Engineer: The target is an ACT domain-containing protein from Paraburkholderia: MAGERDLTKLCSGMRPVMDGTVYVYCSFRNSSIPDGLKASDVFFTFLEPEGLTAVVQKQTAMRLALPHLFEARLITLNVHSSLEAVGFLATISAALAAADIPCNVVSAYYHDHLFVPITRADEAVRLLEALRGTALTKPRDG

The starting minibinder is: MELEVFKIDLPEKEKYTEEIVEEYRELYEKAIEKYMEEKGFTEGFLALYEKEPGKLAAIIIAAKD

Folding the sequences together gives this model.
């Protein structure tokens, strides 16, 4: 079913939910998936010409000695956003950029997800919670 | 879509009480409404949050579809 498109409703209605796991980015050349990597250890994959990008739990990457980078926390924007919505991710990204917080977005079927550095994740959640709870709306002419 | 973004770092204090934060919230909400009227923006957003204890920041976003 289609999600919400209204920018004001999305920003006021979303609830940032931070996952308890630390994630890292890996790339596997020639799609050579490491032995011992289970589907349950992988949050996200994306095929690129350079290899298969995989976002995995840090603990798993360390146990399997996988090269990795960008230690991150996952923040899910808990609102059903339409894939056709305009401005929601732009607004979220602008707010985080104003605070100088790196943000890597995965737009999924139901929700948008953010990977932010572990050192800035608590601040990012506070910012997003404040934005969600204090959105101002002027009625549209129309 | 047009977006304008502002960040304001408020004076550092030992403690921001809930009463003081609400005074700032009311102030910025009124300022945002006036700015939107003057510039033709249709949506306004405010994040008033503590970056760290005693370090209050306002992030303001004005948007027009």
């Amino acid at each position: 079913m289609a999600g919400e498109r209204d920018l004001t409703k999305l920003c006021s209605g979303m609830r940032p939910v931070m996952d308890g796991t630390v994630y890292v980015y890996c790339s596997f050349r020639n799609s050579s998936i490491p032995d011992g990597l289970k589907a349950s250890d992988v949050f996200f994959t994306f095929l690129e010409p350079e290899g298969l990008t995989a976002v995995v739990q840090k603990q798993t990457a360390m146990r399997l000695a996988l090269p990795h980078l960008f230690e991150a926390r996952l923040i899910t924007l808990n609102v059903h956003s339409s894939l056709e919505a305009v401005g929601f991710l732009a607004t979220i990204s602008a707010a985080l950029a104003a605070a100088d917080i790196p943000c890597n977005v995965v737009s999924a079927y139901y929700h948008d997800h953010l990977f932010v550095p572990i050192t800035r994740a608590d601040e990012a959640v506070r910012l997003l919670e404040a934005l969600r709870g204090t959105a101002l709306t002027k009625p549209r002419d129309g | 879509m047009e977006l304008e973004v502002f960040k304001i770092d408020l004076p550092e204090k030992e403690k921001y009480t809930e009463e003081i934060v609400e005074e700032y919230r009311e102030l910025y909400e009124k300022a945002i409404e006036k700015y939107m009227e003057e510039k033709g923006f249709t949506e306004g957003f405010l994040a008033l949050y503590e970056k760290e204890p005693g370090k209050l920041a306002a992030i303001i976003i004005a948007a027009k579809d």

Analyst: All the structures and binding changes here are model predictions, not measurements.

Engineer: Is it correct to say that the Leu3His, Leu46Phe mutant is predicted to outperform the starting design?

Analyst: No, it is predicted to underperform. On the binder's first strand, His3 touches target Ala90 as leucine does, but is more polar. On the second strand, Leu46's backbone hydrogen bond to target Thr134 gives way to Phe46 bonding and packing with Arg132. Nearby contacts rearrange, and binder Ile32 leaves target Leu136. Either mutation could be responsible. The start remains the running best.

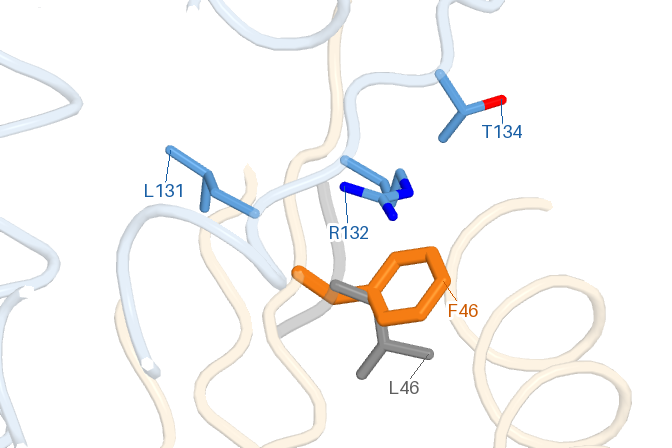
Leu46Phe near target Leu131, Arg132 and Thr134, with the old side chain gray, the new orange and target residues blue. Only one of the repeated predictions is pictured each time, with dashes for its possible hydrogen bonds; a bond that most other predictions lack is treated as absent in the text.

Engineer: I only have budget for predicted improvements. Does Phe45Lys with Leu46Pro qualify?

Analyst: It doesn't; predicted binding falls sharply, and the model cannot place the binder reliably. Phe45, on the second strand, normally rests against target Leu7, Thr8, Cys11, Leu131 and Ala135. Lysine would bring charge into that largely nonpolar patch, while proline lacks a backbone NH and tends to disrupt strands. Both are plausible costs.

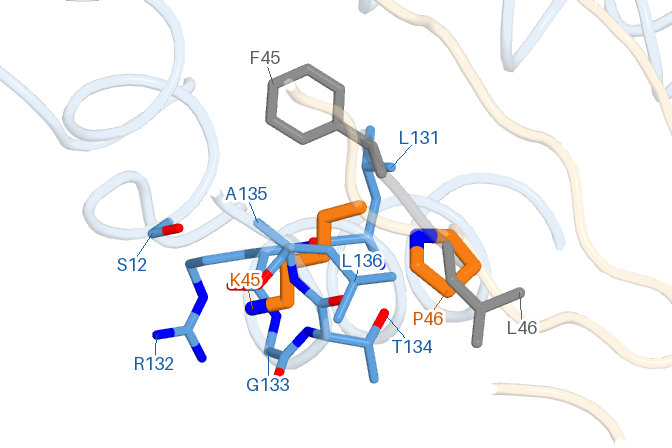
Phe45Lys and Leu46Pro overlaid on the earlier pose, near target Leu131 through Leu136.

Engineer: Is Glu43Asp with Leu48Ile expected to increase affinity?

Analyst: No real change is expected, so neither is kept. Both second-strand residues are peripheral: position 43 grazes target Thr8 and Leu136, adding Thr137 as aspartate, and position 48 brushes Ala130 either way. Conservative swaps at such light contacts probably have little to alter.

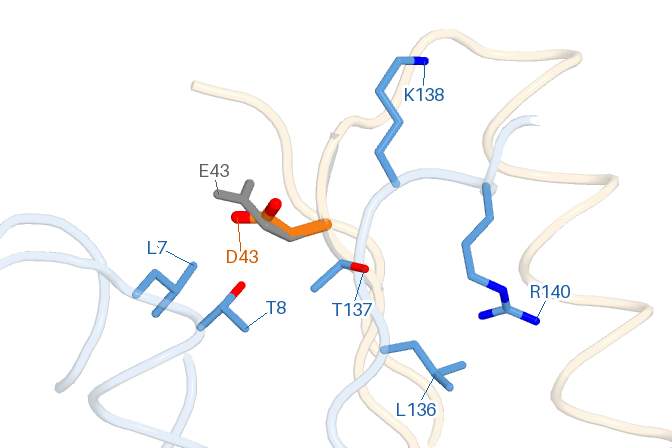
Glu43Asp near target Thr8, Leu136 and Thr137.

Engineer: Rate Lys7Ile with Glu33Tyr: helps, hurts or neutral?

Analyst: It hurts predicted binding badly. First-strand Ile7 adds target Ala99 to lysine's contact with Ala98, and Tyr33, on the binder's helix, reaches target Lys138 where glutamate has no lasting partner. However, binder Ile59 and Ile61 lose target Ala98 and Ala95, respectively. The new contacts may come at the expense of the third strand's nonpolar packing.

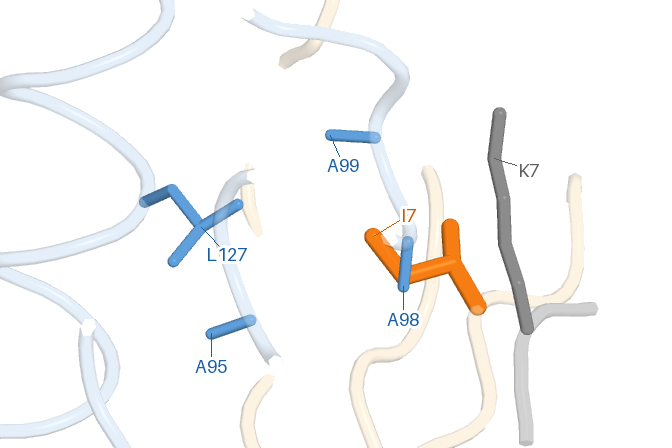
Lys7Ile near target Ala95, Ala98 and Ala99.

Engineer: Would Gly44Ala with Phe45Thr be predicted to beat the running best?

Analyst: No, it is predicted to do worse. Ala44 preserves glycine's backbone hydrogen bond with target Leu136, but Thr45 retains only Leu131 from the ring's broad patch. Threonine is probably too small to span that surface, though alanine may contribute to the loss.

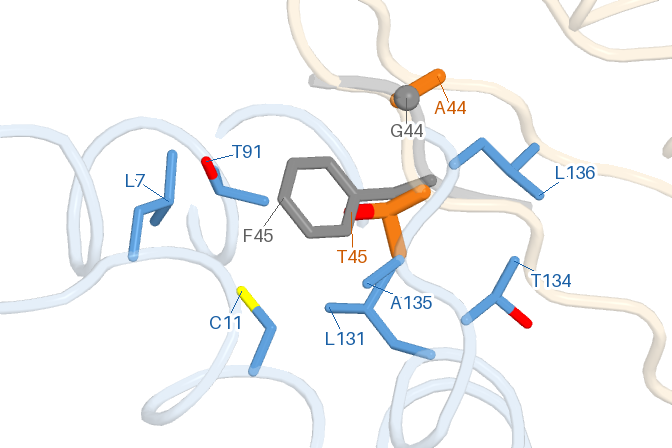
Gly44Ala and Phe45Thr near target Leu7, Cys11, Leu131 and Leu136.

Engineer: Does Tyr49Asn with Ile61Phe earn a place in my budget?

Analyst: No; predicted binding drops steeply, with no dependable pose. Second-strand Tyr49 normally lies against target Arg126 and Leu127, and third-strand Ile61 against Thr91 and Ala95. Asparagine offers much less packing surface, and phenylalanine may crowd the target's helix. Their effects cannot be separated.

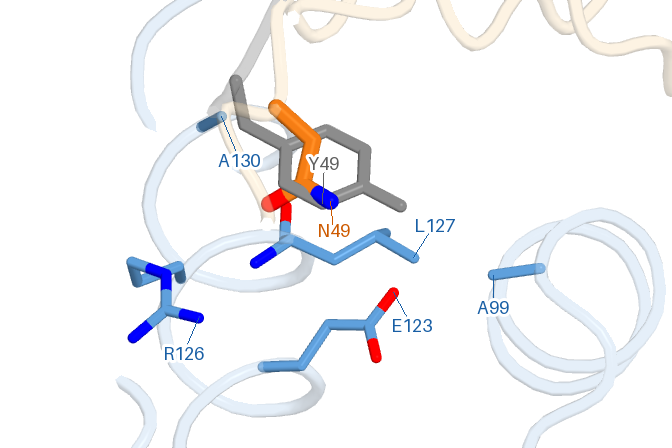
Tyr49Asn overlaid on the earlier pose, near target Glu123, Arg126 and Leu127.

Engineer: Should I expect higher affinity from Val5Ile with Gly44Glu?

Analyst: No, a large decrease is expected, and the binder's placement becomes uncertain. First-strand Val5 only skims target Ala94 and Ala98, and isoleucine adds little bulk. Glutamate puts a long, charged side chain where Gly44 meets the backbone of target Leu136. I suspect that larger change, but it isn't isolated.

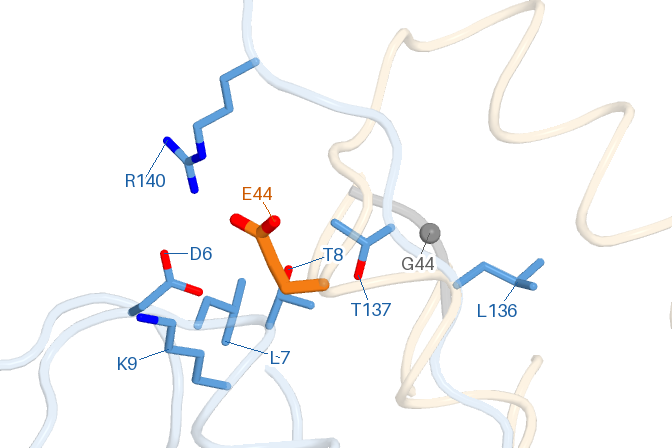
Gly44Glu overlaid on the earlier pose, near target Asp6, Thr8 and Leu136.

Engineer: How do you rate Glu29Arg with Glu43Trp?

Analyst: It hurts considerably in the prediction. Helix position 29 only grazes target Leu136 with either charge. Trp43 settles against target Leu7, which glutamate doesn't, but binder Phe45 loses Leu7 and binder Leu3 loses target Ala90. The bulky ring may displace more useful packing than it supplies.

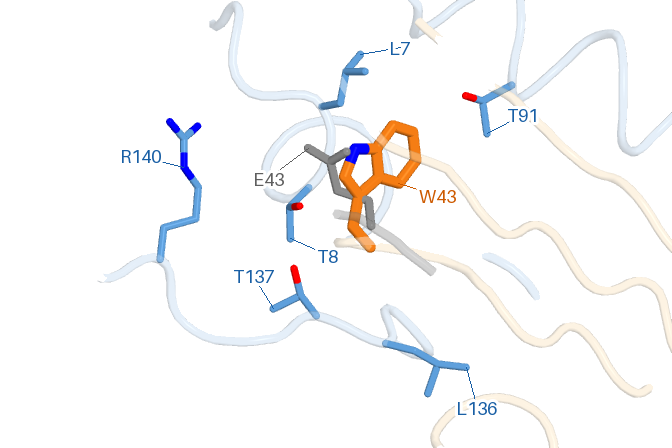
Glu43Trp near target Leu7, Thr8 and Leu136.

Engineer: Is the Phe45Tyr, Tyr49Lys mutant predicted to outperform the running best?

Analyst: No, it is predicted to underperform by a wide margin, and no trustworthy pose emerges. Tyrosine adds a hydroxyl in Phe45's mostly nonpolar site. Lys49 removes the ring lying on target Leu127 and Arg126, and brings positive charge near that arginine. Either could unsettle the interface.

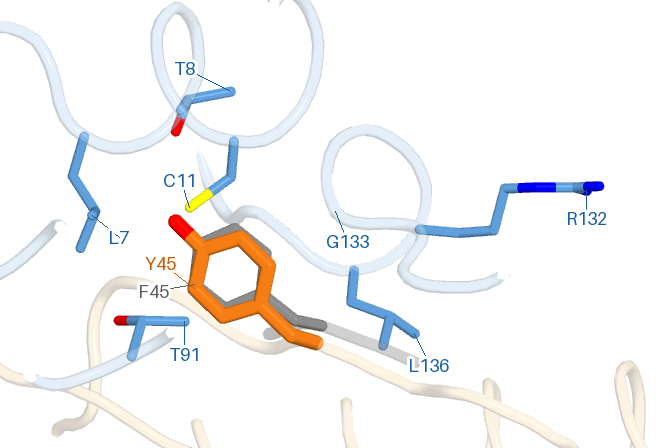
Phe45Tyr near target Leu7, Thr8, Cys11 and Thr91.

Engineer: On my budget, does Leu46His with Ala47Ile qualify?

Analyst: It doesn't; predicted binding goes down. Ile47 adds target Leu127 to alanine's contacts with Ala130 and Leu131. His46 switches its backbone bond from target Thr134 to Arg132, and binder Ile32 loses target Leu136, as in the Phe46 mutant. Extra bulk on this strand may shift the target's loop, but the contacts don't identify the cause.

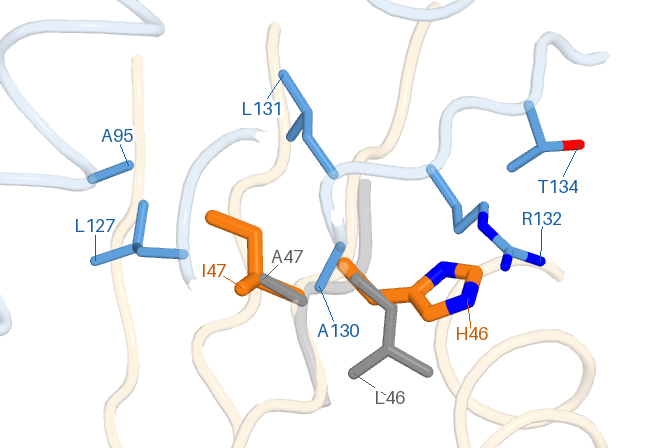
Leu46His and Ala47Ile near target Leu127, Leu131, Arg132 and Thr134.

Engineer: Is Ile20Glu with Lys64Arg expected to raise affinity?

Analyst: Yes, an increase is expected, and this becomes the running best. Neither helix position 20 nor third-strand position 64 holds a target contact, before or after. Binder Glu43 now packs on target Leu7, near the like-charged Asp6, but that also happens in the previous mutant. The contacts don't explain the gain; an indirect effect on the binder's fold is possible.

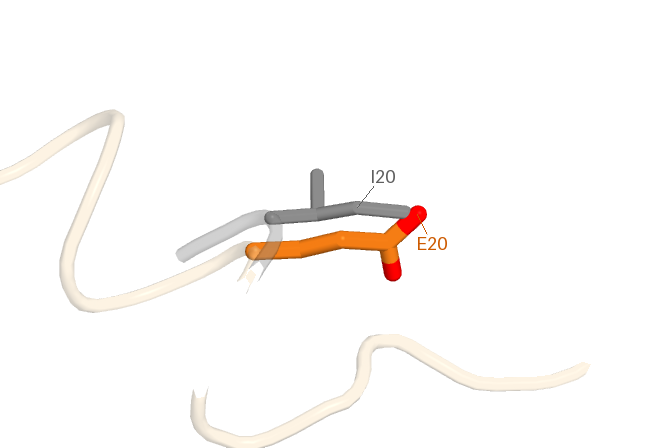
Ile20Glu, with no target residue close enough to draw.

Engineer: On that background, does Lys7Arg with Phe45Ile help, hurt or do nothing?

Analyst: It hurts predicted binding. Lysine only brushes target Ala98 and Ala99, whereas Arg7 packs on Ala98, bonds to its backbone and forms a salt bridge with Asp100. Phe45 by now touches target Leu7, Thr8, Cys11, Thr91, Arg132 and Gly133; isoleucine reaches just Leu7, Cys11 and Leu131. Binder Tyr49 also loses a hydrogen bond to target Glu123. Those losses seem to outweigh the salt bridge.

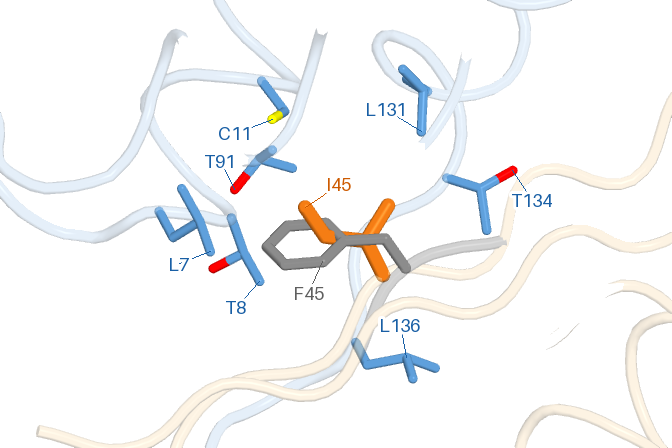
Phe45Ile near target Leu7, Cys11 and Leu131.

Engineer: Is it fair to say Glu33Trp with Leu46Asp should outperform the running best?

Analyst: No, it is predicted to do far worse, without a settled pose. Glu33 merely grazes target Ala135, while Leu46 now pairs backbone to backbone with target Arg132. Aspartate is poorly suited to strands and might weaken that pairing; tryptophan might crowd the same target loop.

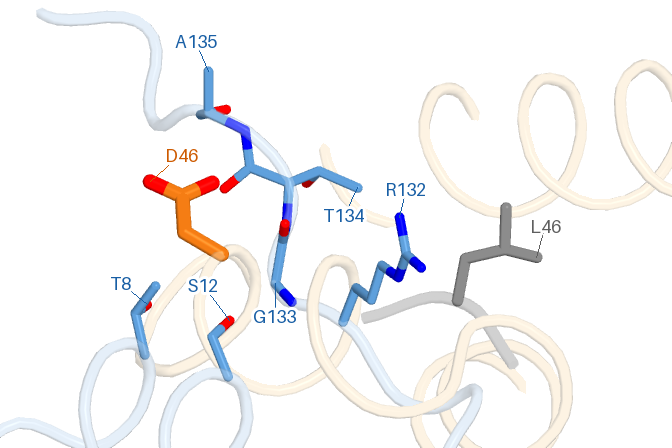
Leu46Asp overlaid on the earlier pose, near target Arg132, Gly133 and Thr134.

Engineer: Is Tyr24Glu with Ala57Val worth my budget?

Analyst: It is; predicted binding goes up, so both mutations join the running best. Neither position has a persistent target contact in either form, so contacts offer no explanation. Glutamate generally suits helices, where position 24 sits, and valine suits strands, where position 57 sits. They might steady the fold, but neither can be credited alone.

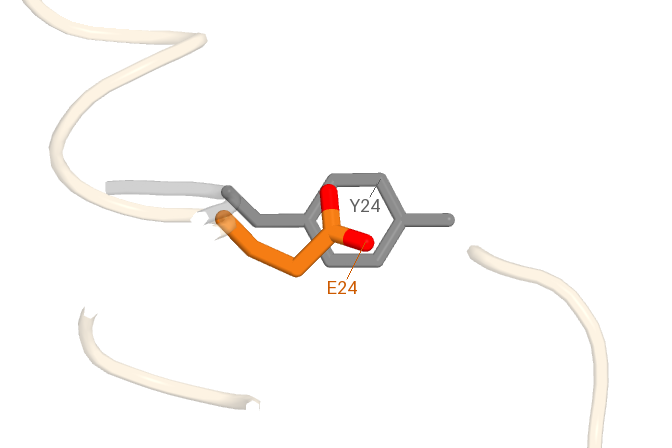
Tyr24Glu, with no target residue close enough to draw.

Engineer: Is an affinity increase expected from Glu43Ser with Ala47Ser?

Analyst: No, binding is expected to stay about level, so neither is kept. Ser43 removes the like-charge pairing with target Asp6 but loosens the contact with Leu7. Ser47 keeps target Leu127 and Leu131, loses Ala130 and hydrogen-bonds to Leu127's backbone. Small gains and losses may cancel.

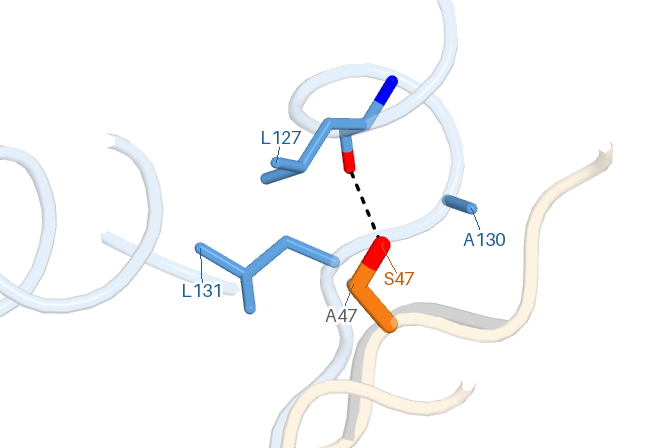
Ala47Ser near target Leu127, Ala130 and Leu131.

Engineer: What is your rating for Met1Tyr with Glu29Gln?

Analyst: It hurts in the prediction. At the binder's N-terminus, tyrosine touches target Leu7 and Gly87, just as methionine does. Gln29 turns a glancing contact with target Thr134 into a hydrogen bond, but binder Gly44 loses a bond to that threonine, and Phe45 loses target Thr8 and Arg132. The new bond may compete with the second strand's hold.

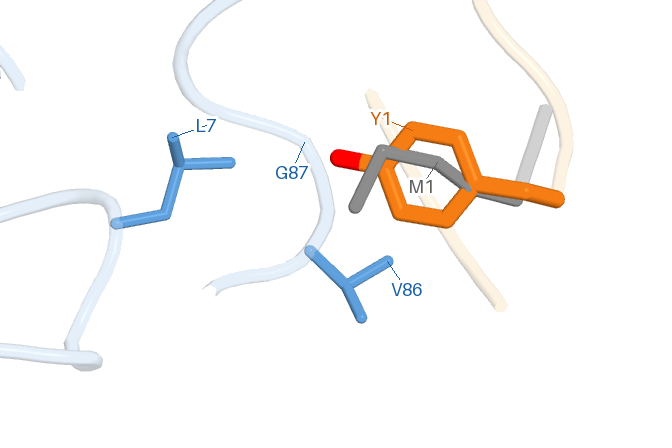
Met1Tyr near target Leu7, Val86 and Gly87.

Engineer: Does the model have Arg25His with Phe45Lys outperforming the running best?

Analyst: No, it is predicted to underperform heavily. On the helix, Arg25 skims target Ala130, whereas histidine packs and bonds with Thr134. Lys45 touches target Cys11, Leu131 and Ala135 but gives up the ring's other partners, including Leu7 and Thr8. Binder Gly44 and Leu46 lose their backbone bonds to target Thr134 and Arg132. The ring may help hold that pairing in place, although His25 could also disturb it.

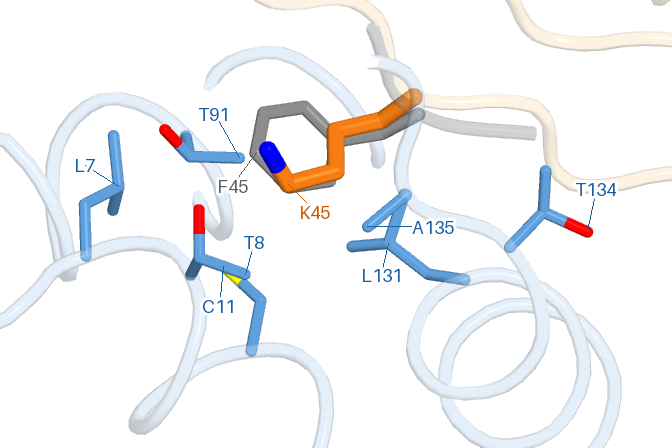
Phe45Lys near target Leu7, Cys11, Leu131 and Ala135.

Engineer: Does Phe45Tyr with Ile59Trp qualify for the budget?

Analyst: It doesn't; predicted binding drops a long way, and the pose is unreliable. Third-strand Ile59 fits against target Ala95 and Ala98, where tryptophan may be too large. Both Tyr45 mutants lose a dependable pose, which casts suspicion on the hydroxyl, but each carries another substantial change.

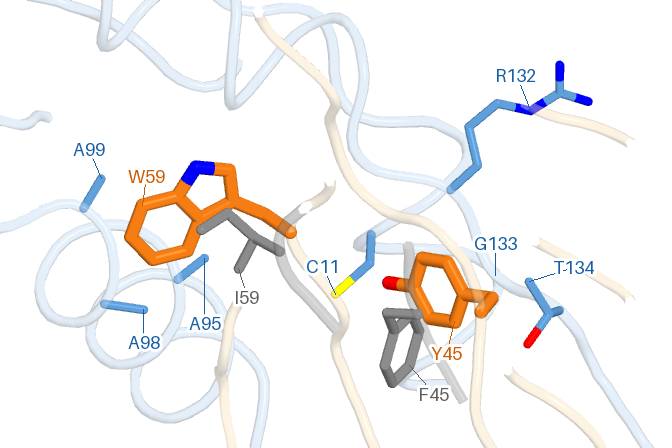
Phe45Tyr and Ile59Trp overlaid on the earlier pose, near target Cys11, Ala95 and Ala98.

Engineer: Which design is best overall?

Analyst: The one carrying Ile20Glu, Tyr24Glu, Ala57Val and Lys64Arg, predicted to bind far better than the start, with a confidently modelled interface: MELEVFKIDLPEKEKYTEEEVEEERELYEKAIEKYMEEKGFTEGFLALYEKEPGKLVAIIIAARD

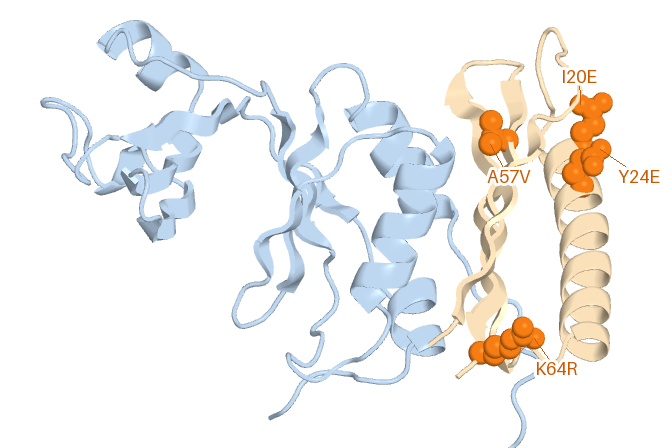
The final complex, target pale blue and binder pale orange, with side chains that differ from the start as orange spheres.

Engineer: What does this target want from a binder?

Analyst: The predictions favor an interface built on the binder's second strand. Gly44 and Leu46 pair with the backbone of target Thr134 and Arg132, while the backbones of Glu50 and Lys51 bond to target Arg126. Between them, Phe45 covers target Leu7, Thr8 and Cys11, small Ala47 fits against Leu127, Ala130 and Leu131, and aromatic Tyr49 lies along Arg126 and Leu127 while bonding to Glu123. Medium-sized nonpolar side chains complete the surface: binder Met1 and Leu3 on target Leu7 and Ala90, and Ile59 and Ile61 on the helix bearing Thr91, Ala95 and Ala98.

The predictions disfavor replacing Phe45, Gly44, Leu46 or Tyr49, putting large rings at binder positions 43, 59 or 61, and adding peripheral contacts that cost established ones. Aspartate or serine at 43 and serine at 47 appear tolerated. Every mutation comes paired, so these single-position preferences are inferences. The predicted gains all come from positions without steady target contacts, which favors preserving the binding face and exploring the scaffold behind it.